A binder at this site on a histidine kinase-like protein from Saccharothrix had to cover a chemically mixed surface. Exposed tryptophans offered broad nonpolar faces, but they lay among acidic and basic side chains and strand backbone, polar groups that are costly to bury without a partner. The binder was a nanobody of 121 residues. All structures and binding outcomes described here came from computation, and none was measured.

Target sequence: MYSERHPRDPARGHDTVVLVMEDHDCPPGPEVASWLRNRVDGRSDRDALRVGVVVGELLDNAWRHGGPPYVLELTTDAWTGTVTVRVRDHTPRHAARWRLGAGLLIVDGLVEQWGVVSAAANTTVWAKVRFDD

Starting nanobody sequence: QVQLVESGGGLVQAGGSLRLSCAASGFTGSVWRMEWYRQAPGKEREGVALIRSEGHGTRYADSVKGRFTISRDNAKNTVYLQMNSLKPEDTAVYYCNVEVYSPTEEPPNYWGQGTQVTVSA

Co-folded model of the target and the binder:
């Protein structure tokens, strides 16, 4: 099982911000909420809420099924009007492990596309939110 | 392996028209979004038009709205860009880009080699 990063074209006018969470002692929460507020406060309340729900569900999945460090990335693409949420966890085994749960069903209903990229030492769940505004 | 081949570029007088084509081959799964970008000398590549899978709409750059029309032929995996009322500022190399649906990997960026469009005054 193997995955590779796909090239990003900088001419698409995108911006990526990253939050790394090194510890497993507490579920991700207030730090992530504060970080998100600073990255979505220029969006409609509905779009900000949708991004917040997607981030929360993907992080909960990573917390429950993977290990630290947890890496949250947000990539905004102004041309397509989308933000891609990526959450990576680090598992001790090379096989991907994830399950469609109630949280991922919620994500499936909120996003344009989502998927799972599995590598030997990590798993990334990505979701692409299309903005209404 | 995925290949994108653009065609239909050329030299045209201002006010004229061209139709670009991009034929996509070598992929598995369904095409979600097909796009045209352009790059003028000394400038960054910019989006021109996109078309999503059926029923999910199109988008155009403000500078081309009303003049350019994107369309697709799913049977041929081909996207078209009809360019009318061309202006010298439309001069650029035009590239197509295709996003396929893939739940087991991030959507890949596939780019063609480009086709030159030159609009003379």
């Amino acid at each position: 099982m193997y995955s590779e990063r796909h090239p990003r074209d900088p001419a698409r006018g995108h911006d990526t911000v990253v939050l790394v969470m090194e510890d497993h002692d507490c579920p991700p929460g207030p730090e992530v909420a504060s970080w998100l507020r600073n990255r979505v406060d220029g969006r409609s309340d509905r779009d900000a809420l949708r991004v917040g729900v997607v981030v929360g569900e993907l992080l909960d999945n990573a917390w429950r099924h993977g290990g630290p460090p947890y890496v949250l990335e947000l990539t905004t693409d102004a041309w397509t009007g989308t933000v891609t949420v990526r959450v990576r966890d680090h598992t001790p085994r090379h096989a991907a492990r994830w399950r469609l749960g109630a949280g991922l069903l919620i994500v499936d209903g909120l996003v344009e596309q989502w998927g799972v990229v599995s590598a030997a030492a990590n798993t990334t769940v990505w979701a692409k939110v299309r903005f209404d505004d | 392996q995925v290949q994108l081949v653009e065609s239909g570029g050329g030299l045209v007088q201002a006010g004229g028209s061209l139709r670009l084509s991009c034929a996509a081959s070598g992929f598995t799964g369904s095409v979600w979004r097909m796009e045209w970008y352009r790059q003028a000398p000394g400038k960054e590549r910019e989006g021109v038009a996109l078309i999503r899978s059926e029923g999910h709409g199109t988008r155009y750059a403000d500078s081309v709205k009303g003049r350019f029309t994107i369309s697709r032929d799913n049977a041929k995996n081909t996207v078209y860009l009809q360019m009318n009322s061309l202006k010298p500022e439309d001069t650029a190399v035009y590239y197509c880009n295709v996003e396929v649906y893939s739940p087991t990997e991030e959507p890949p960026n596939y780019w063609g080699q480009g086709t030159q469009v030159t609009v003379s005054a």

Residues were numbered sequentially along each chain, without an antibody numbering scheme. In the starting model, the binder's framework and CDR2 met a target loop bearing Trp79 and Thr80. Binder Trp32, Arg33 and Arg52 surrounded target Glu112, while CDR3 lay across strands carrying target Arg86, Gln113, Val116, Trp126 and Lys128. A script chose mutations of the binder, and each design was built from and compared with the incumbent, the best design up to that point.

The first design carried arginine in place of Glu99 and serine in place of Pro107, both in CDR3. Glu99 had formed a salt bridge with target Lys128, though close to the like-charged Glu112, and Pro107 had rested on target Trp126. The predicted effect was negative, and the binder could not be placed reliably. Facing a lysine with a positive charge and removing a ring from the tryptophan were both plausible causes.

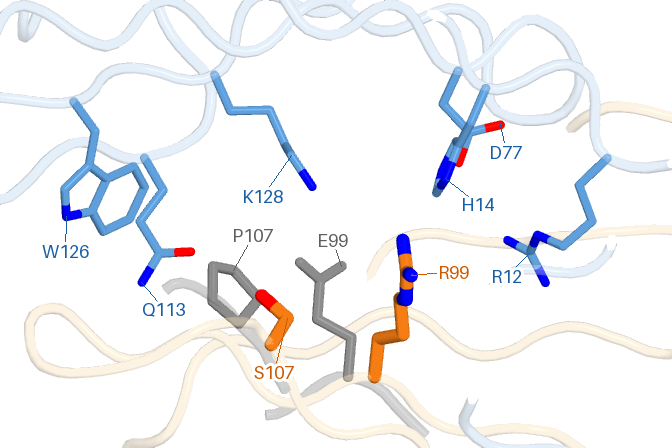
Arginine in place of Glu99 and serine in place of Pro107, with target Arg12, Trp126 and Lys128; in close-ups, old side chains are gray, new ones orange and target residues blue. In every panel, a dashed line is a polar contact in that particular model; the text goes by what most predictions agree on, which may be fewer bonds.

Lysine in place of Arg52 altered a CDR2 residue that had hydrogen-bonded to the target's Thr80 backbone, paired with its Glu112 and lain against its like-charged Arg130. This mutation had a negative predicted effect and left the binding geometry uncertain. Since the charge was preserved, the position probably depended on arginine's flat guanidinium group, which can donate hydrogen bonds in several directions and stack against another arginine.

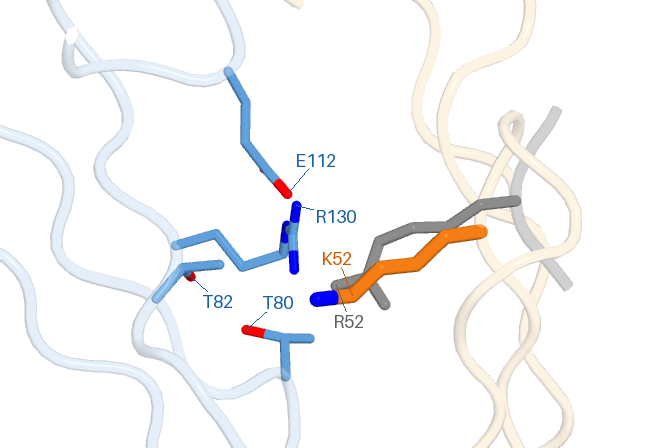
Lysine in place of Arg52, with target Thr80, Glu112 and Arg130.

Next came histidine in place of Asn109, a CDR3 residue that had hydrogen-bonded to target Arg12. The predicted effect was positive, and this design became the incumbent. His109 lay against Arg12, and binder Tyr101 gained contact with target Trp126. The imidazole may have offered the arginine a broader surface than the amide had, helping the neighboring loop to settle.

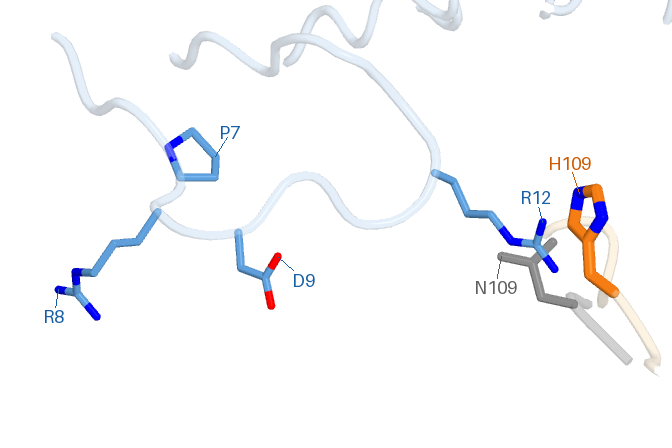
Histidine in place of Asn109, with target Asp9 and Arg12.

The fourth design combined glycine in place of Leu50, phenylalanine in place of Arg52 and phenylalanine in place of Tyr101. Leu50 had covered target Trp79 and Thr80, and Arg52 had linked target Thr80 and Glu112. Tyr101 had touched target Gln113 and Trp126 and hydrogen-bonded to the Trp114 backbone. A strongly negative effect was predicted, with no dependable model of the complex. A nonpolar side chain, a charge and a hydroxyl had been removed together, so their costs could not be separated.

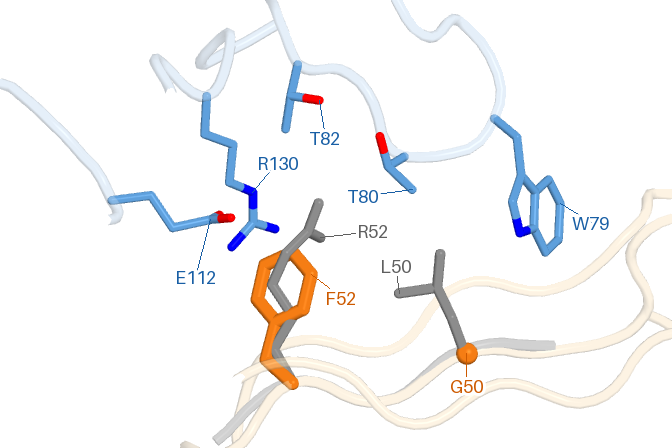
Phenylalanine in place of Arg52 and glycine in place of Leu50, overlaid on the earlier pose with target Trp79, Thr80 and Glu112.

Phenylalanine in place of Gly47 was then joined by arginine in place of Tyr101 and leucine in place of His109. Framework Gly47 had only grazed target Trp79, whereas Tyr101 had lain against target Gln113 and Trp126, and His109 against target Arg12. The predicted effect was strongly negative, and the binder's position was unresolved. Losing the CDR3 rings or crowding Trp79 could each have contributed.

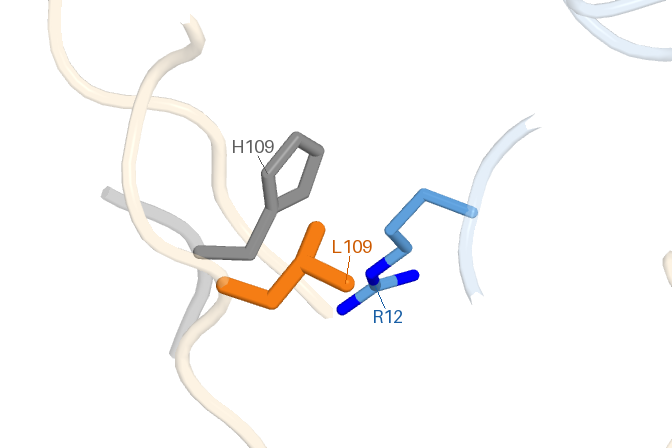
Leucine in place of His109, overlaid on the earlier pose with target Arg12.

Arginine in place of Thr104 changed a CDR3 residue in marginal contact with target Val116 and Val117. Here the predicted effect was negative. Arg104 engaged the valines no more closely, while binder Tyr101 lost its hydrogen bond to the target's Trp114 backbone and its contact with Trp126. The long, charged side chain may have shifted the loop at the tyrosine's expense.

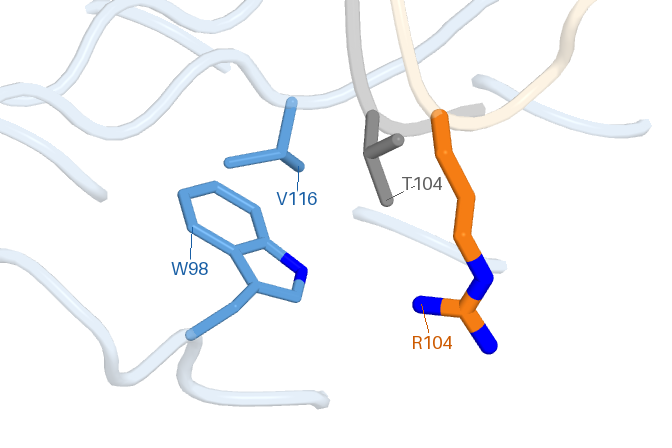
Arginine in place of Thr104, with target Trp98 and Val116.

The seventh design had lysine in place of Gly47, lysine in place of Leu50 and tyrosine in place of Pro103. The first two positions had bordered target Trp79, and Pro103 in CDR3 had shared a backbone hydrogen bond with target Val116. The effect was predicted to be strongly negative, and no credible complex emerged. Burying charges at a largely nonpolar contact was a likely liability, and the tyrosine could not be judged separately.

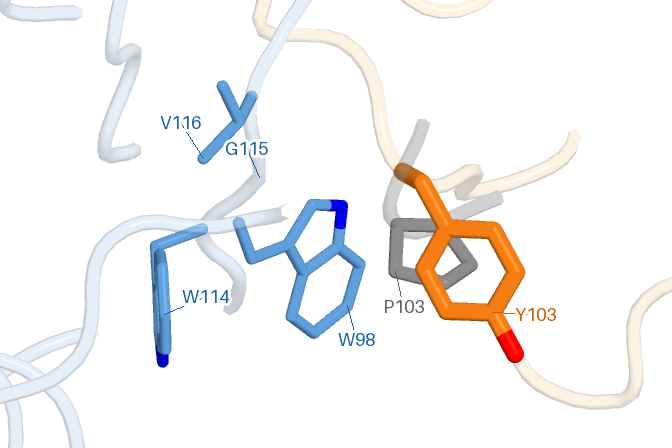
Tyrosine in place of Pro103, overlaid on the earlier pose with target Trp114, Gly115 and Val116.

Tyrosine in place of Arg52 was paired with proline in place of Glu106 in CDR3. The original residues had formed salt bridges with target Glu112 and Arg86, respectively. This pair had a strongly negative predicted effect and gave no trustworthy placement. Neither replacement could supply the lost charge, and proline may also have distorted the loop.

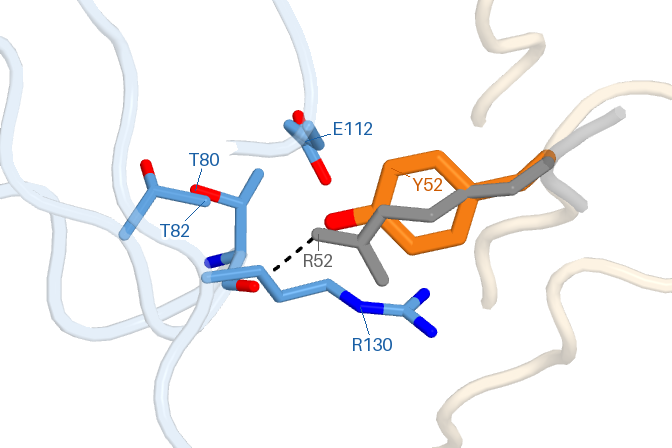
Tyrosine in place of Arg52, with target Thr80, Glu112 and Arg130.

Another design introduced glutamine in place of Val48 and glutamine in place of Arg52. Framework Val48 had brushed target Trp79, while Arg52 had engaged target Thr80, Glu112 and Arg130. The predicted effect was strongly negative, with the binding mode in doubt. Glutamine could not form the salt bridge, though a polar residue at the normally inward-facing position 48 might also have unsettled the nanobody.

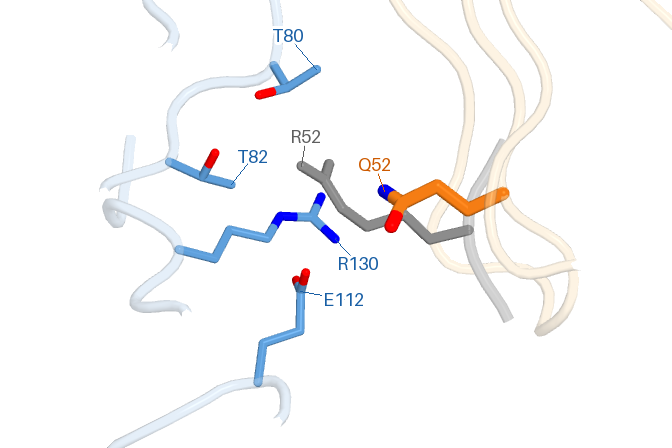
Glutamine in place of Arg52, with target Thr80, Glu112 and Arg130.

The tenth design acidified CDR3 with aspartate in place of Ser102 and glutamate in place of Pro108. Ser102 had only skimmed target Trp126, and Pro108 had made no persistent target contact. A positive effect was predicted, making this the new incumbent. Asp102 remained peripheral and Glu108 found no steady partner, so the contacts did not explain the gain.

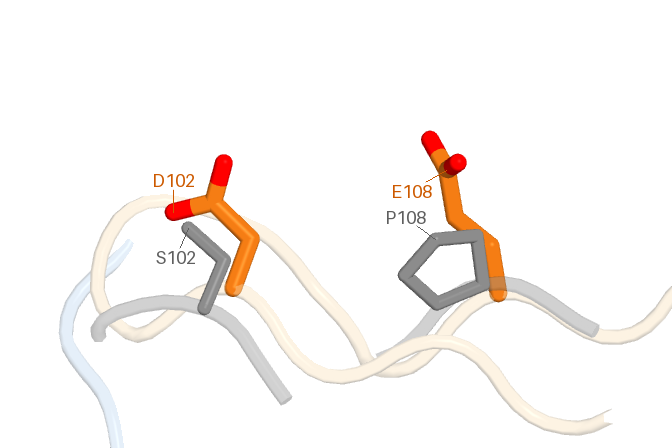
Aspartate in place of Ser102 and glutamate in place of Pro108, with no target residue near enough to draw.

Threonine in place of Gly47, valine in place of Thr104 and alanine in place of Pro107 followed. Gly47 had lightly touched target Trp79, Thr104 had skirted target Trp98, Val116 and Val117, and Pro107 had sat on target Trp126. Together their predicted effect was strongly negative, and the modelled arrangement was unreliable. As in the first design, losing the proline ring may have mattered, but that loss was not isolated.

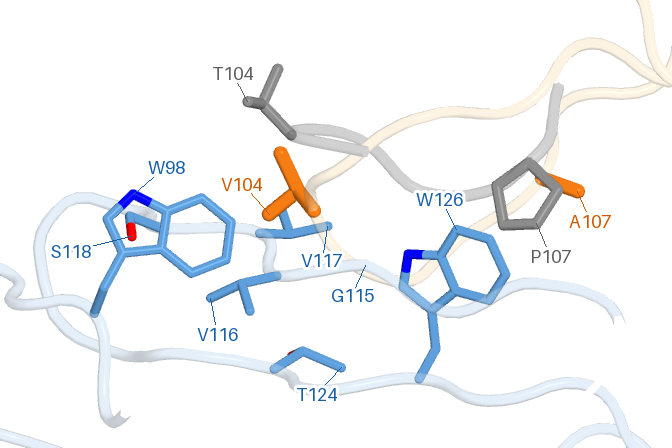
Valine in place of Thr104 and alanine in place of Pro107, overlaid on the earlier pose with target Val116, Val117 and Trp126.

Asparagine in place of Asp102 removed a charge from a residue at the fringe of target Trp126. The predicted effect was neutral, and the incumbent stayed. Asn102 was equally peripheral, although binder Tyr37 gained a hydrogen bond to target Arg12. A negative charge at position 102 therefore seemed dispensable.

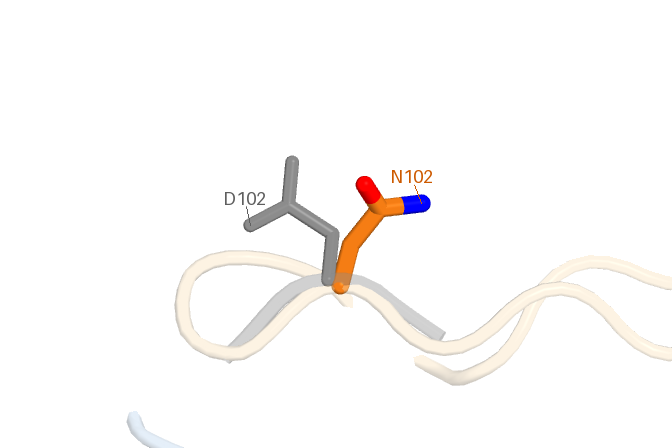
Asparagine in place of Asp102, with no target residue near enough to draw.

The thirteenth design contained valine in place of Leu50, leucine in place of Thr104 and isoleucine in place of Glu106. Leu50 had covered target Trp79 and Thr80, Thr104 had made glancing contacts around target Val116, and Glu106 had paired with target Arg86. The predicted effect proved strongly negative, without a well-defined complex. Shortening the leucine and depriving Arg86 of its countercharge were both possible reasons.

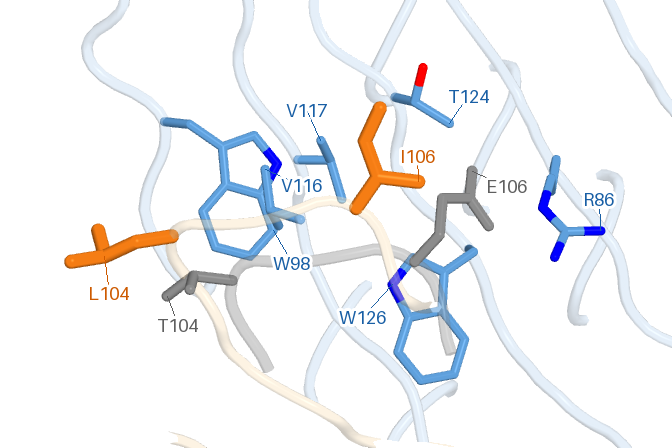
Isoleucine in place of Glu106 and leucine in place of Thr104, with target Arg86, Val116 and Trp126.

Phenylalanine in place of Gly47 returned, now with methionine in place of Thr104. The old residues had made only slight contact, with target Trp79 and with target Trp98, Val116 and Val117, respectively. The prediction was for a strongly negative effect, and the binder's placement was uncertain. Light contact evidently did not guarantee room for a larger residue, though either mutation could have been responsible.

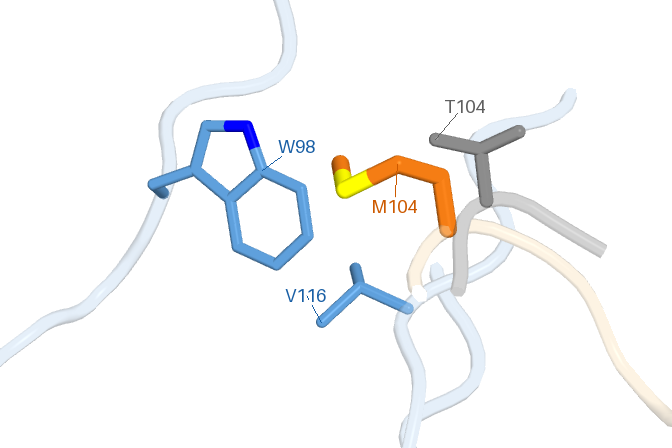
Methionine in place of Thr104, overlaid on the earlier pose with target Trp98 and Val116.

Alanine in place of Pro103 altered the residue whose backbone had hydrogen-bonded to that of target Val116. Its predicted effect was negative. The hydrogen bond survived, and binder Arg45 gained contact with target Ala11, so no lost contact accounted for the result. Alanine may have offered too little nonpolar surface or left the loop more flexible.

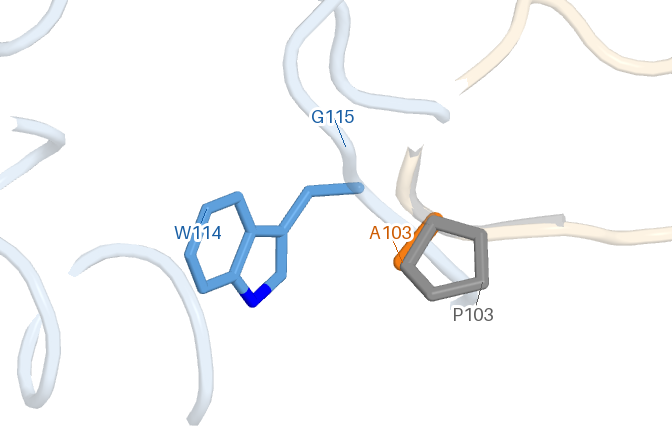
Alanine in place of Pro103, with target Trp114 and Gly115.

The sixteenth design brought arginine in place of Ser53 in CDR2, with threonine in place of Val100 and phenylalanine in place of Pro103 in CDR3. Only Pro103 had steadily contacted the target, through the backbone bond to Val116. The predicted effect was positive, and the design took over as incumbent. Phe103 kept that bond and spread over target Trp114, Gly115 and Val116, while Arg53 and Thr100 made no lasting contact. A ring covering the surface left open by the glycine was an attractive explanation, but credit belonged to the three mutations jointly.

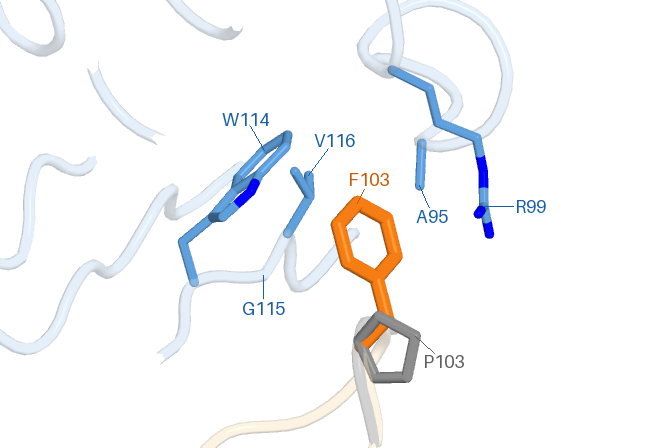
Phenylalanine in place of Pro103, with target Trp114, Gly115 and Val116.

Asparagine in place of Gly47 was combined with phenylalanine in place of Leu50. Gly47 had lain at the edge of target Trp79, and Leu50 against both Trp79 and Thr80. For this design the predicted effect was strongly negative, and no convincing complex was obtained. Enlarging both residues may have crowded the space occupied by the tryptophan.

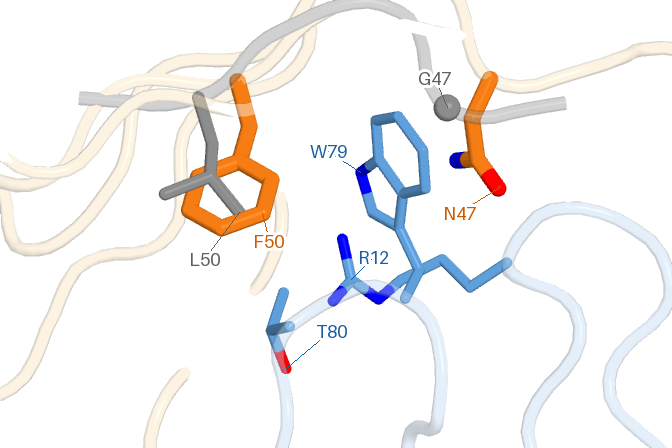
Phenylalanine in place of Leu50 and asparagine in place of Gly47, with target Arg12, Trp79 and Thr80.

Alanine in place of Gly29 added a methyl group at a CDR1 position with no sustained target contact. The predicted effect was positive, and the design replaced the incumbent. Ala29 also stayed clear of the target, but binder His109 gained a hydrogen bond to target Arg12. Alanine may have stiffened CDR1, though the contacts did not show how that would influence CDR3.

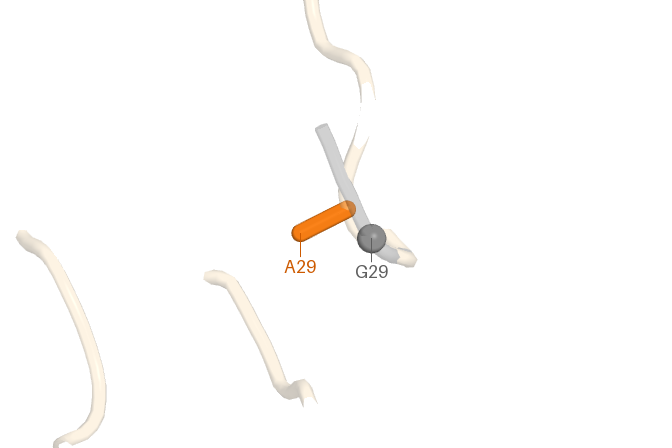
Alanine in place of Gly29, with no target residue near enough to draw.

This last design was the best overall, with a confidently modelled interface and predicted binding far better than at the start. It carried the new residues Ala29, Arg53, Thr100, Asp102, Phe103, Glu108 and His109.

Final nanobody sequence: QVQLVESGGGLVQAGGSLRLSCAASGFTASVWRMEWYRQAPGKEREGVALIRREGHGTRYADSVKGRFTISRDNAKNTVYLQMNSLKPEDTAVYYCNVETYDFTEEPEHYWGQGTQVTVSA

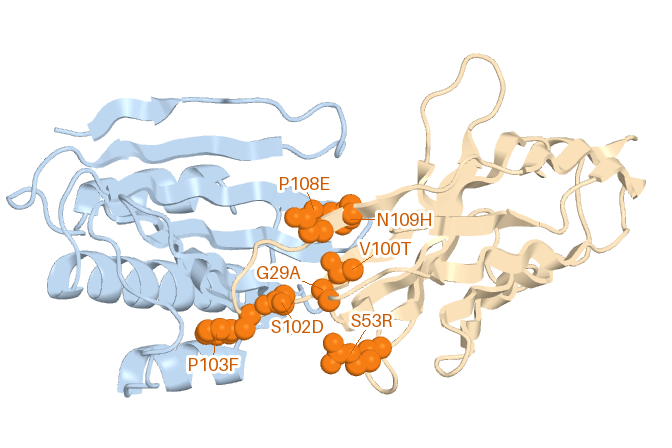
The final complex, with the target pale blue, the binder pale orange and side chains differing from the start as orange spheres.

Taken together, the predictions favored a binder that enclosed target Trp79 with Tyr37, Leu50 and Arg59, with a hydrogen bond from Glu35, and that met target Glu112 with Trp32 and Arg52. At position 52 they favored arginine specifically, since even lysine fared worse. Along CDR3 they favored acids at 99 and 106 opposite target Lys128 and Arg86, tyrosine at 101 and proline at 107 against target Trp126, and histidine at 109 beside target Arg12. Position 103 supplied a backbone hydrogen bond to target Val116 and appeared to suit a ring, with phenylalanine in the best design.

The predictions disfavored arginine at binder position 104 and alanine at 103. Every design that altered Gly47, Leu50, Glu99, Tyr101, Glu106 or Pro107 also fared worse, although always alongside other mutations. The modelled preference was thus to preserve the salt bridges, avoid added bulk or charge around target Trp79, and give CDR3 ring-shaped side chains against the target's exposed strands.